Researcher: The target is a putative acetyltransferase from Pseudomonadota.

Target sequence: MRLREGTAADAKACAALFTAAVHGLAGQHYDSAQRHAWAPLTPDITFWQQRLAGLQVLLAEDASGLLGFIGYAQDGHIDMLFCAPRVARRAVASALYREAETRLRQRGVERLCTEASLLAQPFFLRQGFTSDAREEVERAGVRLPRYRMSKMLD

Starting minibinder sequence: MHFSPDGPALLEARLLKVEPASPTRRRVRLRFRGRAPGEPPRDSETTFTVTEEEYAALERALRAFDGNPAKAAALKRVLRNLAASNGPA

Predicted complex (target, then binder):
Amino acid sequence: MRLREGTAADAKACAALFTAAVHGLAGQHYDSAQRHAWAPLTPDITFWQQRLAGLQVLLAEDASGLLGFIGYAQDGHIDMLFCAPRVARRAVASALYREAETRLRQRGVERLCTEASLLAQPFFLRQGFTSDAREEVERAGVRLPRYRMSKMLD
Amino acid sequence: MHFSPDGPALLEARLLKVEPASPTRRRVRLRFRGRAPGEPPRDSETTFTVTEEEYAALERALRAFDGNPAKAAALKRVLRNLAASNGPA
């Protein structure tokens, strides 16, 4: 597994991975209507290009392709973290997160934060985040629960 | 509420709260009123975490909309972009 920086040029691969991850892994926390509202089966690549262009992106890859990606702001906000459904999700997510945290510490960031899905919350708890609030958001007419989470960096 | 061009008519959209989420991100809470054909109006609320550029675009689109369903296209486009899934899974 190798990590590399991503750009808007990786939008198609990231959108495809995001769509597969939501439909393949989120089913125990979200029903089919919630999953389709969150990740339409035909993603809008233009919107994905715009989203990635505004973020710092790291990709995890191997010979078979993209394993996962993380998108974050240089101020410590983690906007996205997704892994392919057939990989060792914990190991891939940990590698992506740890590299992002290392880069953010090097920039002097003191606090990380994110709005994590029900699926992602346990991962962030293991990384030392706390759950600060539960919220529900609406996407395409469907309510999706998530958690506001943060971590102080030393 | 979905914000496709063929989705419910957007009758009202209002920014309820803006607060910091990080030094470069704002958390915004919005309220909407929409009406699908043949149904009574429905209210909904949601929260987005947005950059300063996205916040400025949202403000411009809210102003252009001005409560007029016929002028909702720019606002719906901004909201679709903001509603595109983000956050870790």
């Amino acid at each position: 597994m190798r990590l590399r920086e991503g750009t808007a040029a990786d939008a198609k691969a990231c959108a495809a991975l995001f769509t597969a991850a939501v439909h393949g892994l989120a089913g125990q926390h979200y029903d089919s209507a919630q999953r389709h509202a969150w990740a339409p089966l035909t993603p809008d690549i233009t919107f994905w290009q715009q989203r990635l262009a505004g973020l710092q992106v790291l990709l995890a890859e191997d010979a078979s392709g993209l394993l996962g990606f993380i998108g974050y702001a240089q101020d410590g906000h983690i906007d996205m973290l997704f892994c392919a459904p057939r990989v060792a999700r914990r190991a891939v997510a940990s590698a992506l997160y740890r590299e992002a945290e290392t880069r953010l510490r090097q920039r002097g960031v003191e606090r990380l934060c994110t709005e994590a899905s029900l699926l992602a919350q346990p991962f962030f708890l293991r990384q030392g985040f706390t759950s600060d609030a539960r919220e529900e958001v609406e996407r395409a007419g469907v309510r999706l629960p998530r958690y506001r989470m943060s971590k102080m960096l030393d | 509420m979905h914000f496709s061009p063929d989705g419910p008519a957007l009758l009202e959209a209002r920014l309820l709260k803006v607060e910091p989420a990080s030094p470069t991100r704002r958390r915004v809470r919005l309220r909407f009123r929409g009406r699908a054909p043949g149904e009574p109006p429905r209210d909904s609320e949601t929260t987005f975490t947005v950059t300063e550029e996205e916040y400025a675009a949202l403000e411009r689109a809210l102003r252009a909309f001005d409560g007029n369903p016929a002028k909702a296209a720019a606002l719906k486009r901004v909201l679709r972009n903001l509603a595109a899934s983000n956050g870790p899974a």

Modeller: Every structure and binding outcome here is a computed prediction, not a measurement.

Researcher: The first step is S85Y, in the binder's second helix, where the Ser85 backbone hydrogen-bonds to target Arg51. Does predicted binding get worse or better?

Modeller: Most likely neither, so serine stays. Tyrosine keeps the backbone bond and rests against target Phe47 and Arg51. Elsewhere, binder Thr47 gains a backbone bond to target Arg139, while binder Arg25 loses its salt bridge to target Asp79, so the changes may cancel.

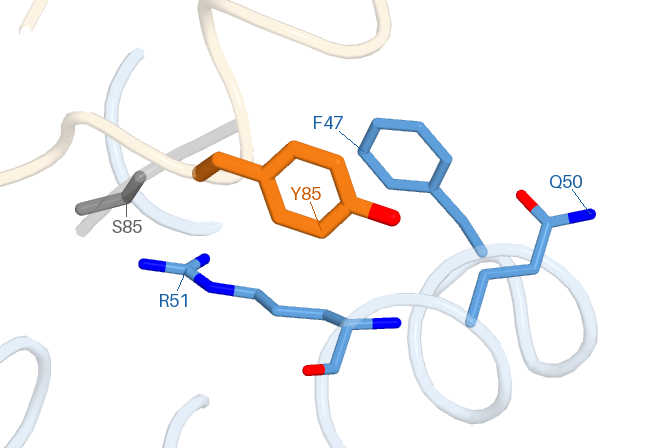
S85Y beside target Phe47 and Arg51, with the old side chain in gray, the new one in orange and target residues in blue. Each close-up shows one of several predicted models, with close polar atoms joined by dashes; some don't hold up in repeat predictions, and the text doesn't count them.

Researcher: Binder Ala21, in the first strand, only grazes target Cys113. Would A21M bind less well than the best design so far?

Modeller: Yes, it is predicted to bind far less well. No reliable bound arrangement emerges, so I can only suggest that the long methionine lacks room.

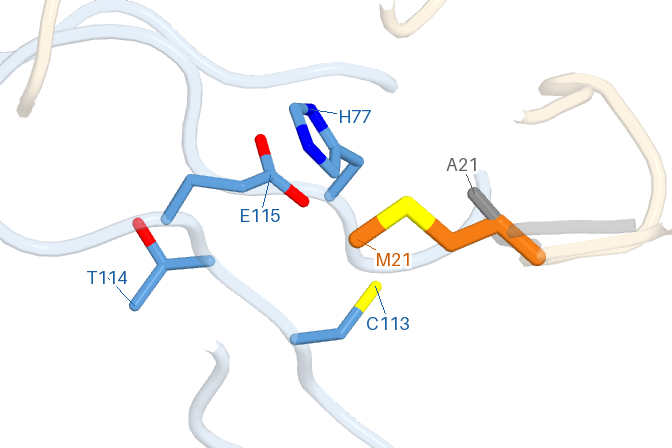
A21M with target His77, Cys113 and Glu115.

Researcher: In the binder's third strand, Thr47 lightly brushes target Glu135, Val137, Arg139 and Arg146. Does T47D bind less or more avidly?

Modeller: Much less avidly, by prediction, and its placement is uncertain. Aspartate might repel Glu135 despite the nearby arginines, and it generally suits a strand less than threonine does.

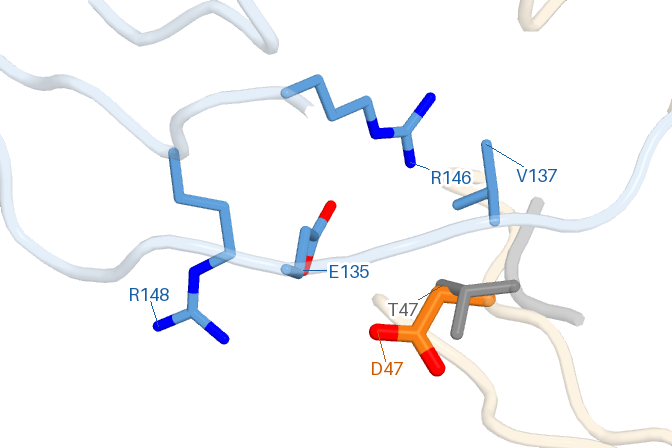
T47D among target Glu135, Val137 and Arg146.

Researcher: The next step pairs S85R with G87P, in the binder's tail. Ser85 has its backbone bond to target Arg51, and Gly87 bonds backbone to backbone with target Asp79. What is the expected effect?

Modeller: The pair is expected to diminish binding, and it gives no trustworthy pose. Proline restricts the backbone and lacks an amide hydrogen, which could disturb the tail, but this step cannot separate the mutations.

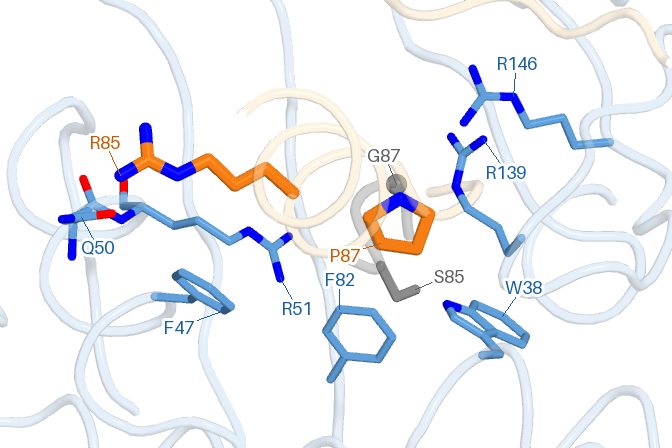
S85R and G87P laid onto the earlier pose, near target Trp38, Phe47 and Arg51.

Researcher: Binder Thr49, in the third strand, sits against target Glu115 and hydrogen-bonds to it. Does T49Q outperform the best design so far?

Modeller: No, it is predicted to underperform by a wide margin. Its contacts are unresolved. Glutamine can also form hydrogen bonds, so its extra length or lack of branching near the backbone may be the trouble.

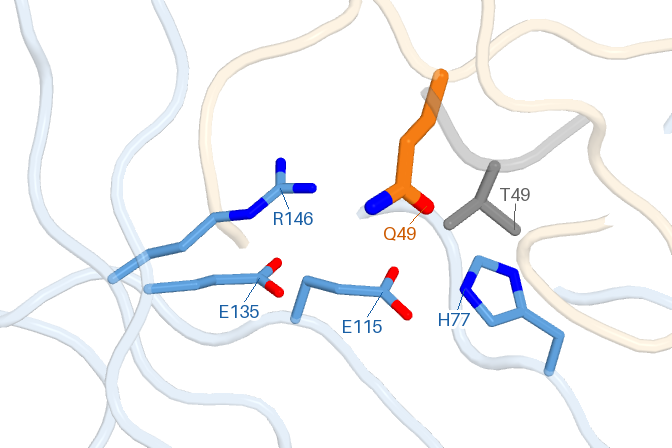
T49Q with target His77 and Glu115.

Researcher: Ser44, in the same binder strand, hydrogen-bonds to target Glu138. Predict the consequence of S44N for target engagement.

Modeller: Probably much weaker engagement, with no dependable complex predicted. The larger asparagine may be unable to reproduce the geometry of serine's short-reaching hydroxyl.

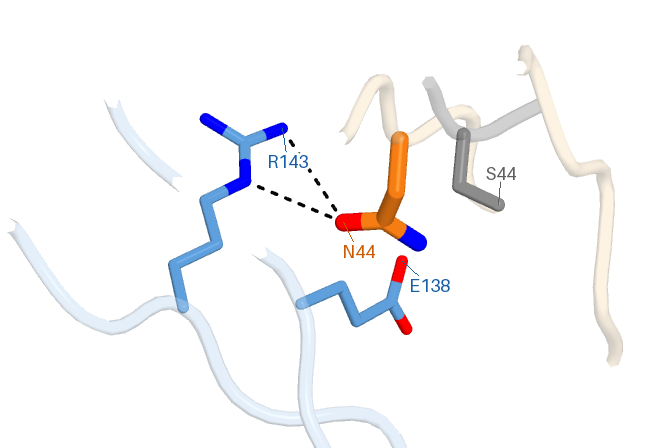
S44N beside target Glu138 and Arg143.

Researcher: Binder Ser22, in the first strand, hydrogen-bonds to target Asp75. Does predicted binding get worse or better with S22T?

Modeller: Worse, most likely. The binder cannot be placed with confidence, and since threonine retains a hydroxyl, the cause is unclear.

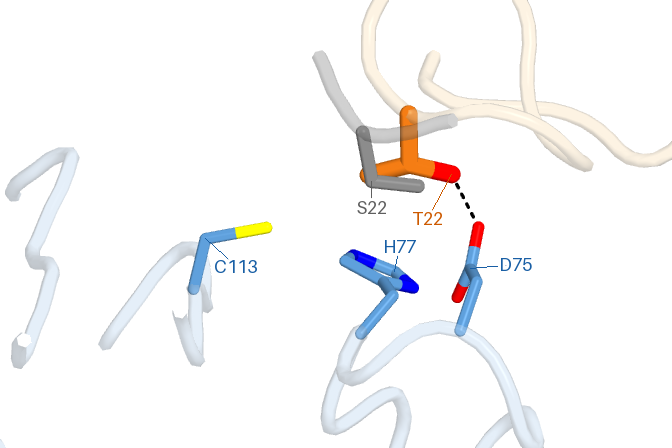
S22T near target Asp75, His77 and Cys113.

Researcher: Arg25, in the binder's second strand, lies against target His77 and forms a salt bridge with target Asp79. Would R25F bind less well?

Modeller: Yes, far less well in the prediction, which settles on no clear pose. Phenylalanine removes the charge and puts a rigid ring where a flexible chain lay, and either could matter beside this acidic patch.

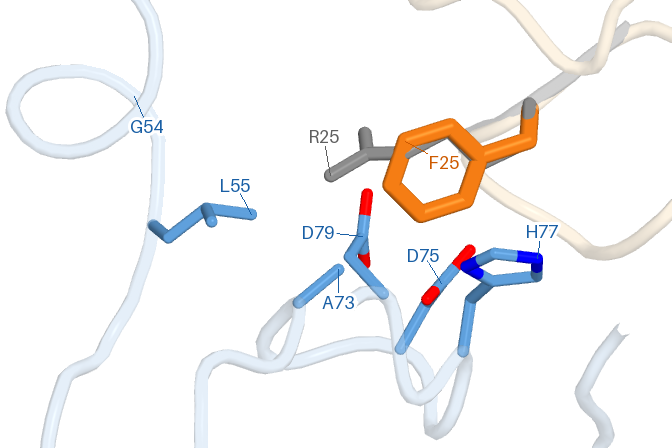
R25F laid onto the earlier pose, with target Asp75, His77 and Asp79.

Researcher: Binder Pro23, in the loop between the first two strands, leans on target Asp75. Does P23Y bind less or more avidly?

Modeller: Far less avidly, as modelled. There is no reliable structure to inspect, but proline may shape the turn that presents its neighbours to Asp75.

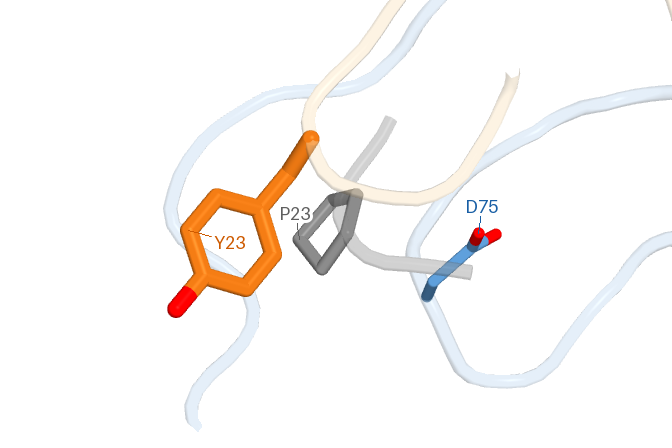
P23Y beside target Asp75.

Researcher: Now take R27E with G87K. Binder Arg27, in the second strand, forms a salt bridge with target Glu115 and touches the like-charged target Arg148. Binder Gly87 has its backbone bond to target Asp79. What effect is expected?

Modeller: They are expected to diminish binding sharply, leaving the pose in doubt. Glutamate could repel Glu115, or lysine could crowd the tail. Neither mutation can be blamed alone.

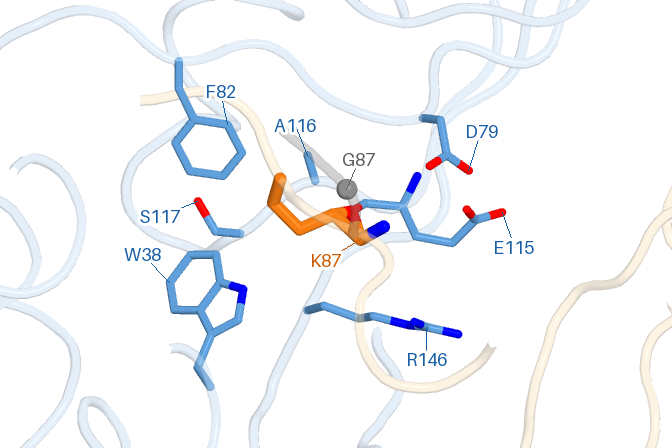
G87K with target Trp38, Asp79 and Phe82.

Researcher: The backbone of binder Ala83, in the second helix, hydrogen-bonds to target Arg139. Is it correct that A83K outperforms the best design so far?

Modeller: No, it is predicted to underperform badly, so the starting design still stands. Its position on the target is uncertain, though a positive lysine near Arg139 is a plausible liability.

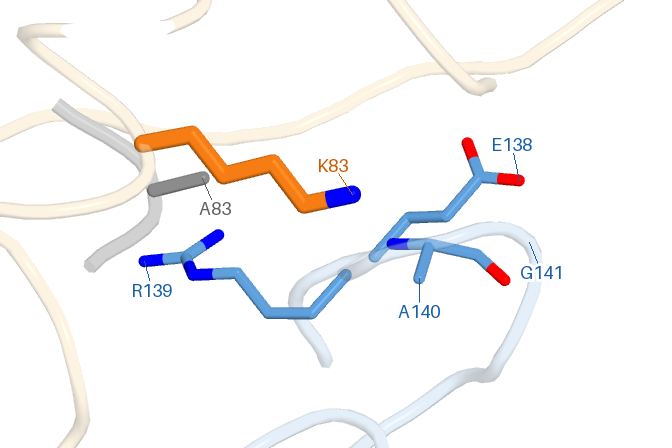
A83K near target Glu138, Arg139 and Ala140.

Researcher: Binder Phe48, in the third strand, rests on target Arg139. Predict the consequence of F48H for engagement.

Modeller: Probably much stronger engagement, and on that prediction it becomes the best design so far. Histidine itself only skims target Val137, Glu138 and Arg146. However, binder Ala21 gains a backbone bond to target Arg111, binder Arg27 gains a salt bridge to target Glu135, and binder Thr47 settles against that same glutamate. The binder's Arg25 bridge and Ser85 backbone bond are lost. A smaller residue may let the strands seat differently.

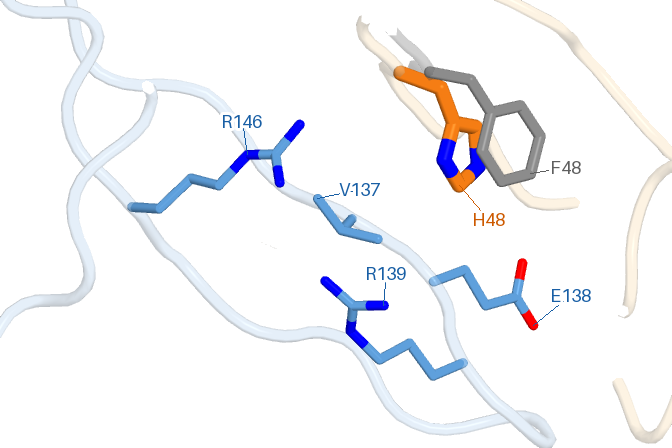
F48H with target Val137, Glu138, Arg139 and Arg146.

Researcher: With His48 carried forward, binder Ser85 hardly reaches target Arg139. Does S85R alone make predicted binding worse or better?

Modeller: Much worse, most likely. The arginine forms a salt bridge with target Asp79 but presses against the positive target Arg51. Binder Pro88 gains contact with target Trp38, while binder Arg27 loses its bridge to target Glu135. In this pose, the repulsion and lost bridge may outweigh the gains.

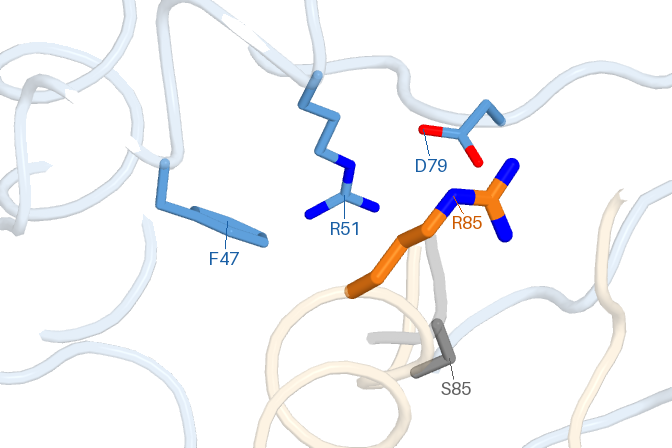
S85R among target Phe47, Arg51 and Asp79.

Researcher: Binder Gly87 now makes only glancing contact with target Trp38 and Phe82. Would G87W bind less well than the best design so far?

Modeller: Yes, less well, by prediction. Tryptophan nestles against target Phe18, Trp38, Phe47 and Arg139, and the binder's second helix gains contacts too. Binder Met1 loses a backbone bond to target Gly141, but the contacts do not readily explain the decline.

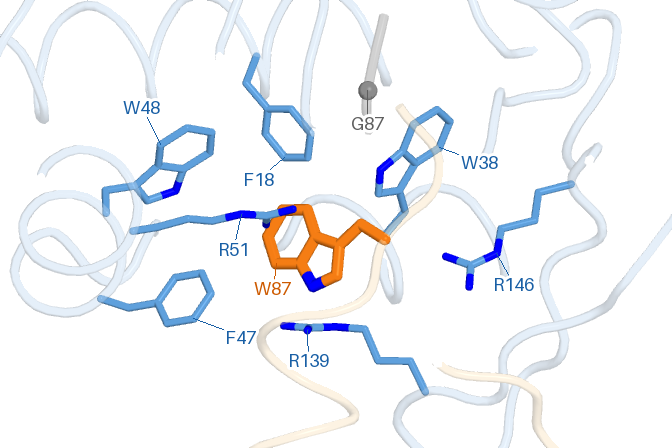
G87W among target Phe18, Trp38, Phe47 and Arg139.

Researcher: This step combines H48L and S85R. Binder His48 skims target Val137, Glu138 and Arg146, and binder Ser85 grazes target Arg139. Does the variant bind less or more avidly?

Modeller: More avidly, as modelled, and both mutations are carried forward. Leucine only brushes target Val137 and Arg146. Arginine now lies on target Phe47, with its backbone bonded to target Arg51. Binder Ala84 and Asn86 gain hydrogen bonds to target Arg139 and Arg146, respectively. Since S85R alone fares badly, leucine may permit a pose that accommodates it, but without H48L alone the credit cannot be divided.

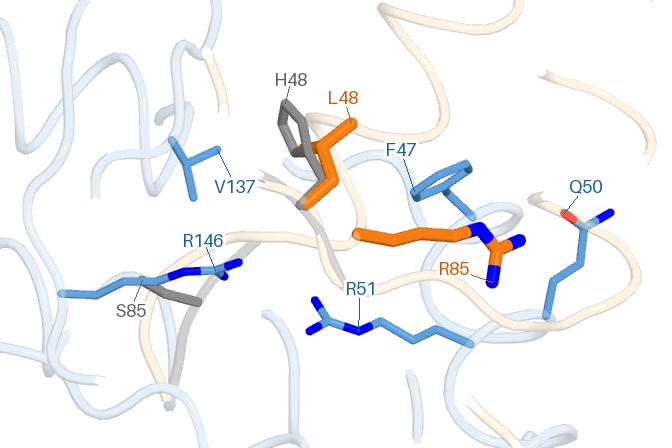
H48L and S85R with target Phe47, Arg51, Val137 and Arg146.

Researcher: On this background, binder Ser22 still hydrogen-bonds to target Asp75. Does S22T outperform the best design so far?

Modeller: No, predicted performance is on par, and serine stays. Threonine keeps the bond and adds contact with target Asp75 and His77, to no evident benefit. Its earlier penalty apparently depends on the rest of the binder.

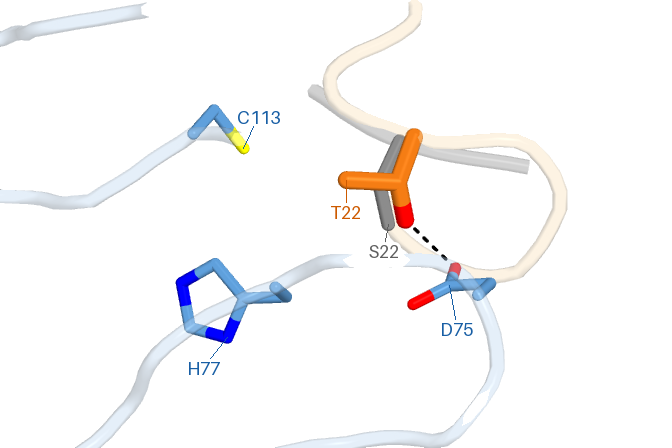
S22T beside target Asp75 and His77.

Researcher: Consider E19W with P88I. Binder Glu19, in the first strand, forms a salt bridge with target Arg148. In the binder's tail, Pro88 sits against target Trp38, Ser117, Leu144 and Arg146, with a backbone bond to Trp38. What is the expected effect?

Modeller: They are expected to diminish binding greatly, and no credible pose emerges. Losing the salt bridge, losing proline's rigid fit, or both could be responsible.

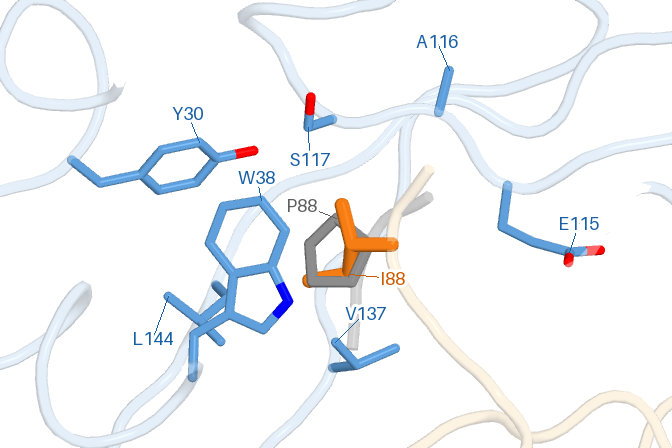
P88I among target Trp38, Ser117 and Leu144.

Researcher: Binder Thr49 now touches target His77 and Glu115, still hydrogen-bonding to the latter. Predict the consequence of T49V for engagement.

Modeller: Probably stronger engagement, according to the prediction, so valine is kept. It touches the same residues without the hydrogen bond. Valine has nearly threonine's shape, with a methyl replacing the hydroxyl. Alongside T49Q, this suggests that a compact, branched, strand-favoring side chain matters more here than polarity.

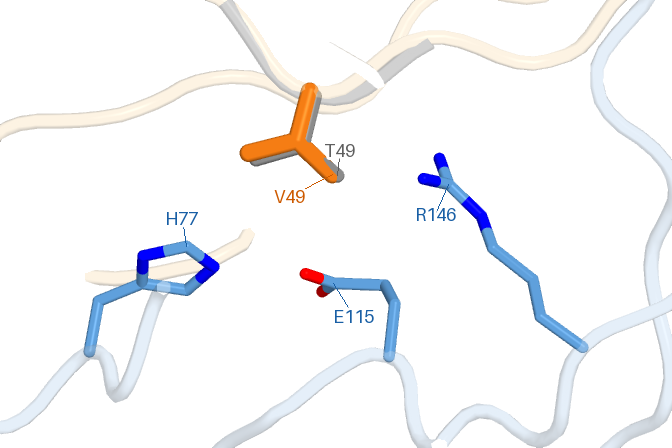
T49V with target His77, Glu115 and Arg146.

Researcher: Which design is best overall?

Modeller: The one carrying F48L, T49V and S85R. It is predicted to bind far better than the start, with a confidently modelled interface.

Final sequence: MHFSPDGPALLEARLLKVEPASPTRRRVRLRFRGRAPGEPPRDSETTLVVTEEEYAALERALRAFDGNPAKAAALKRVLRNLAARNGPA

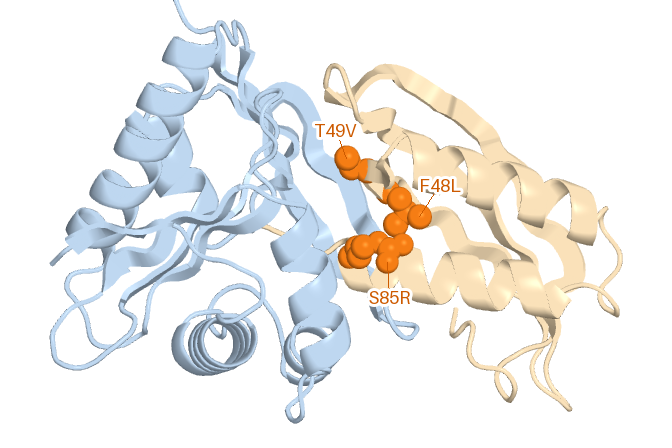
The final complex, with the target in pale blue, the binder in pale orange and the side chains changed by F48L, T49V and S85R as orange spheres.

Researcher: What does this target want from a binder?

Modeller: The predictions favor small hydroxyl side chains at the target's acidic sites: binder Ser22 and Thr24 at target Asp75, with Pro23 between them, and binder Ser44 and Thr46 at target Glu138. They also favor keeping the binder's charged residues, with Arg25 against target His77, Arg27 bridging target Glu115 and Glu135, and Glu19 paired with target Arg148, although the latter two are changed only in double mutations.

Along the binder's strands, they favor a small alanine at 21, an uncharged threonine at 47, something smaller than phenylalanine at 48 and a compact valine at 49. In the second helix, binder Ala83 and Ala84 meet target Arg139, while Arg85 lies on target Phe47 and is favored only alongside binder Leu48. The binder's tail adds Pro88 against target Trp38 and Leu144, and backbone bonds from Ala89 to target Glu115 and Ser117.

The predictions argue against longer side chains at binder positions 21, 44 and 49, aromatic rings at 23, 25 and 87, aspartate at 47 and lysine at 83. Extra contacts alone do not ensure better predicted binding, and a mutation needs judging afresh when the rest of the binder changes.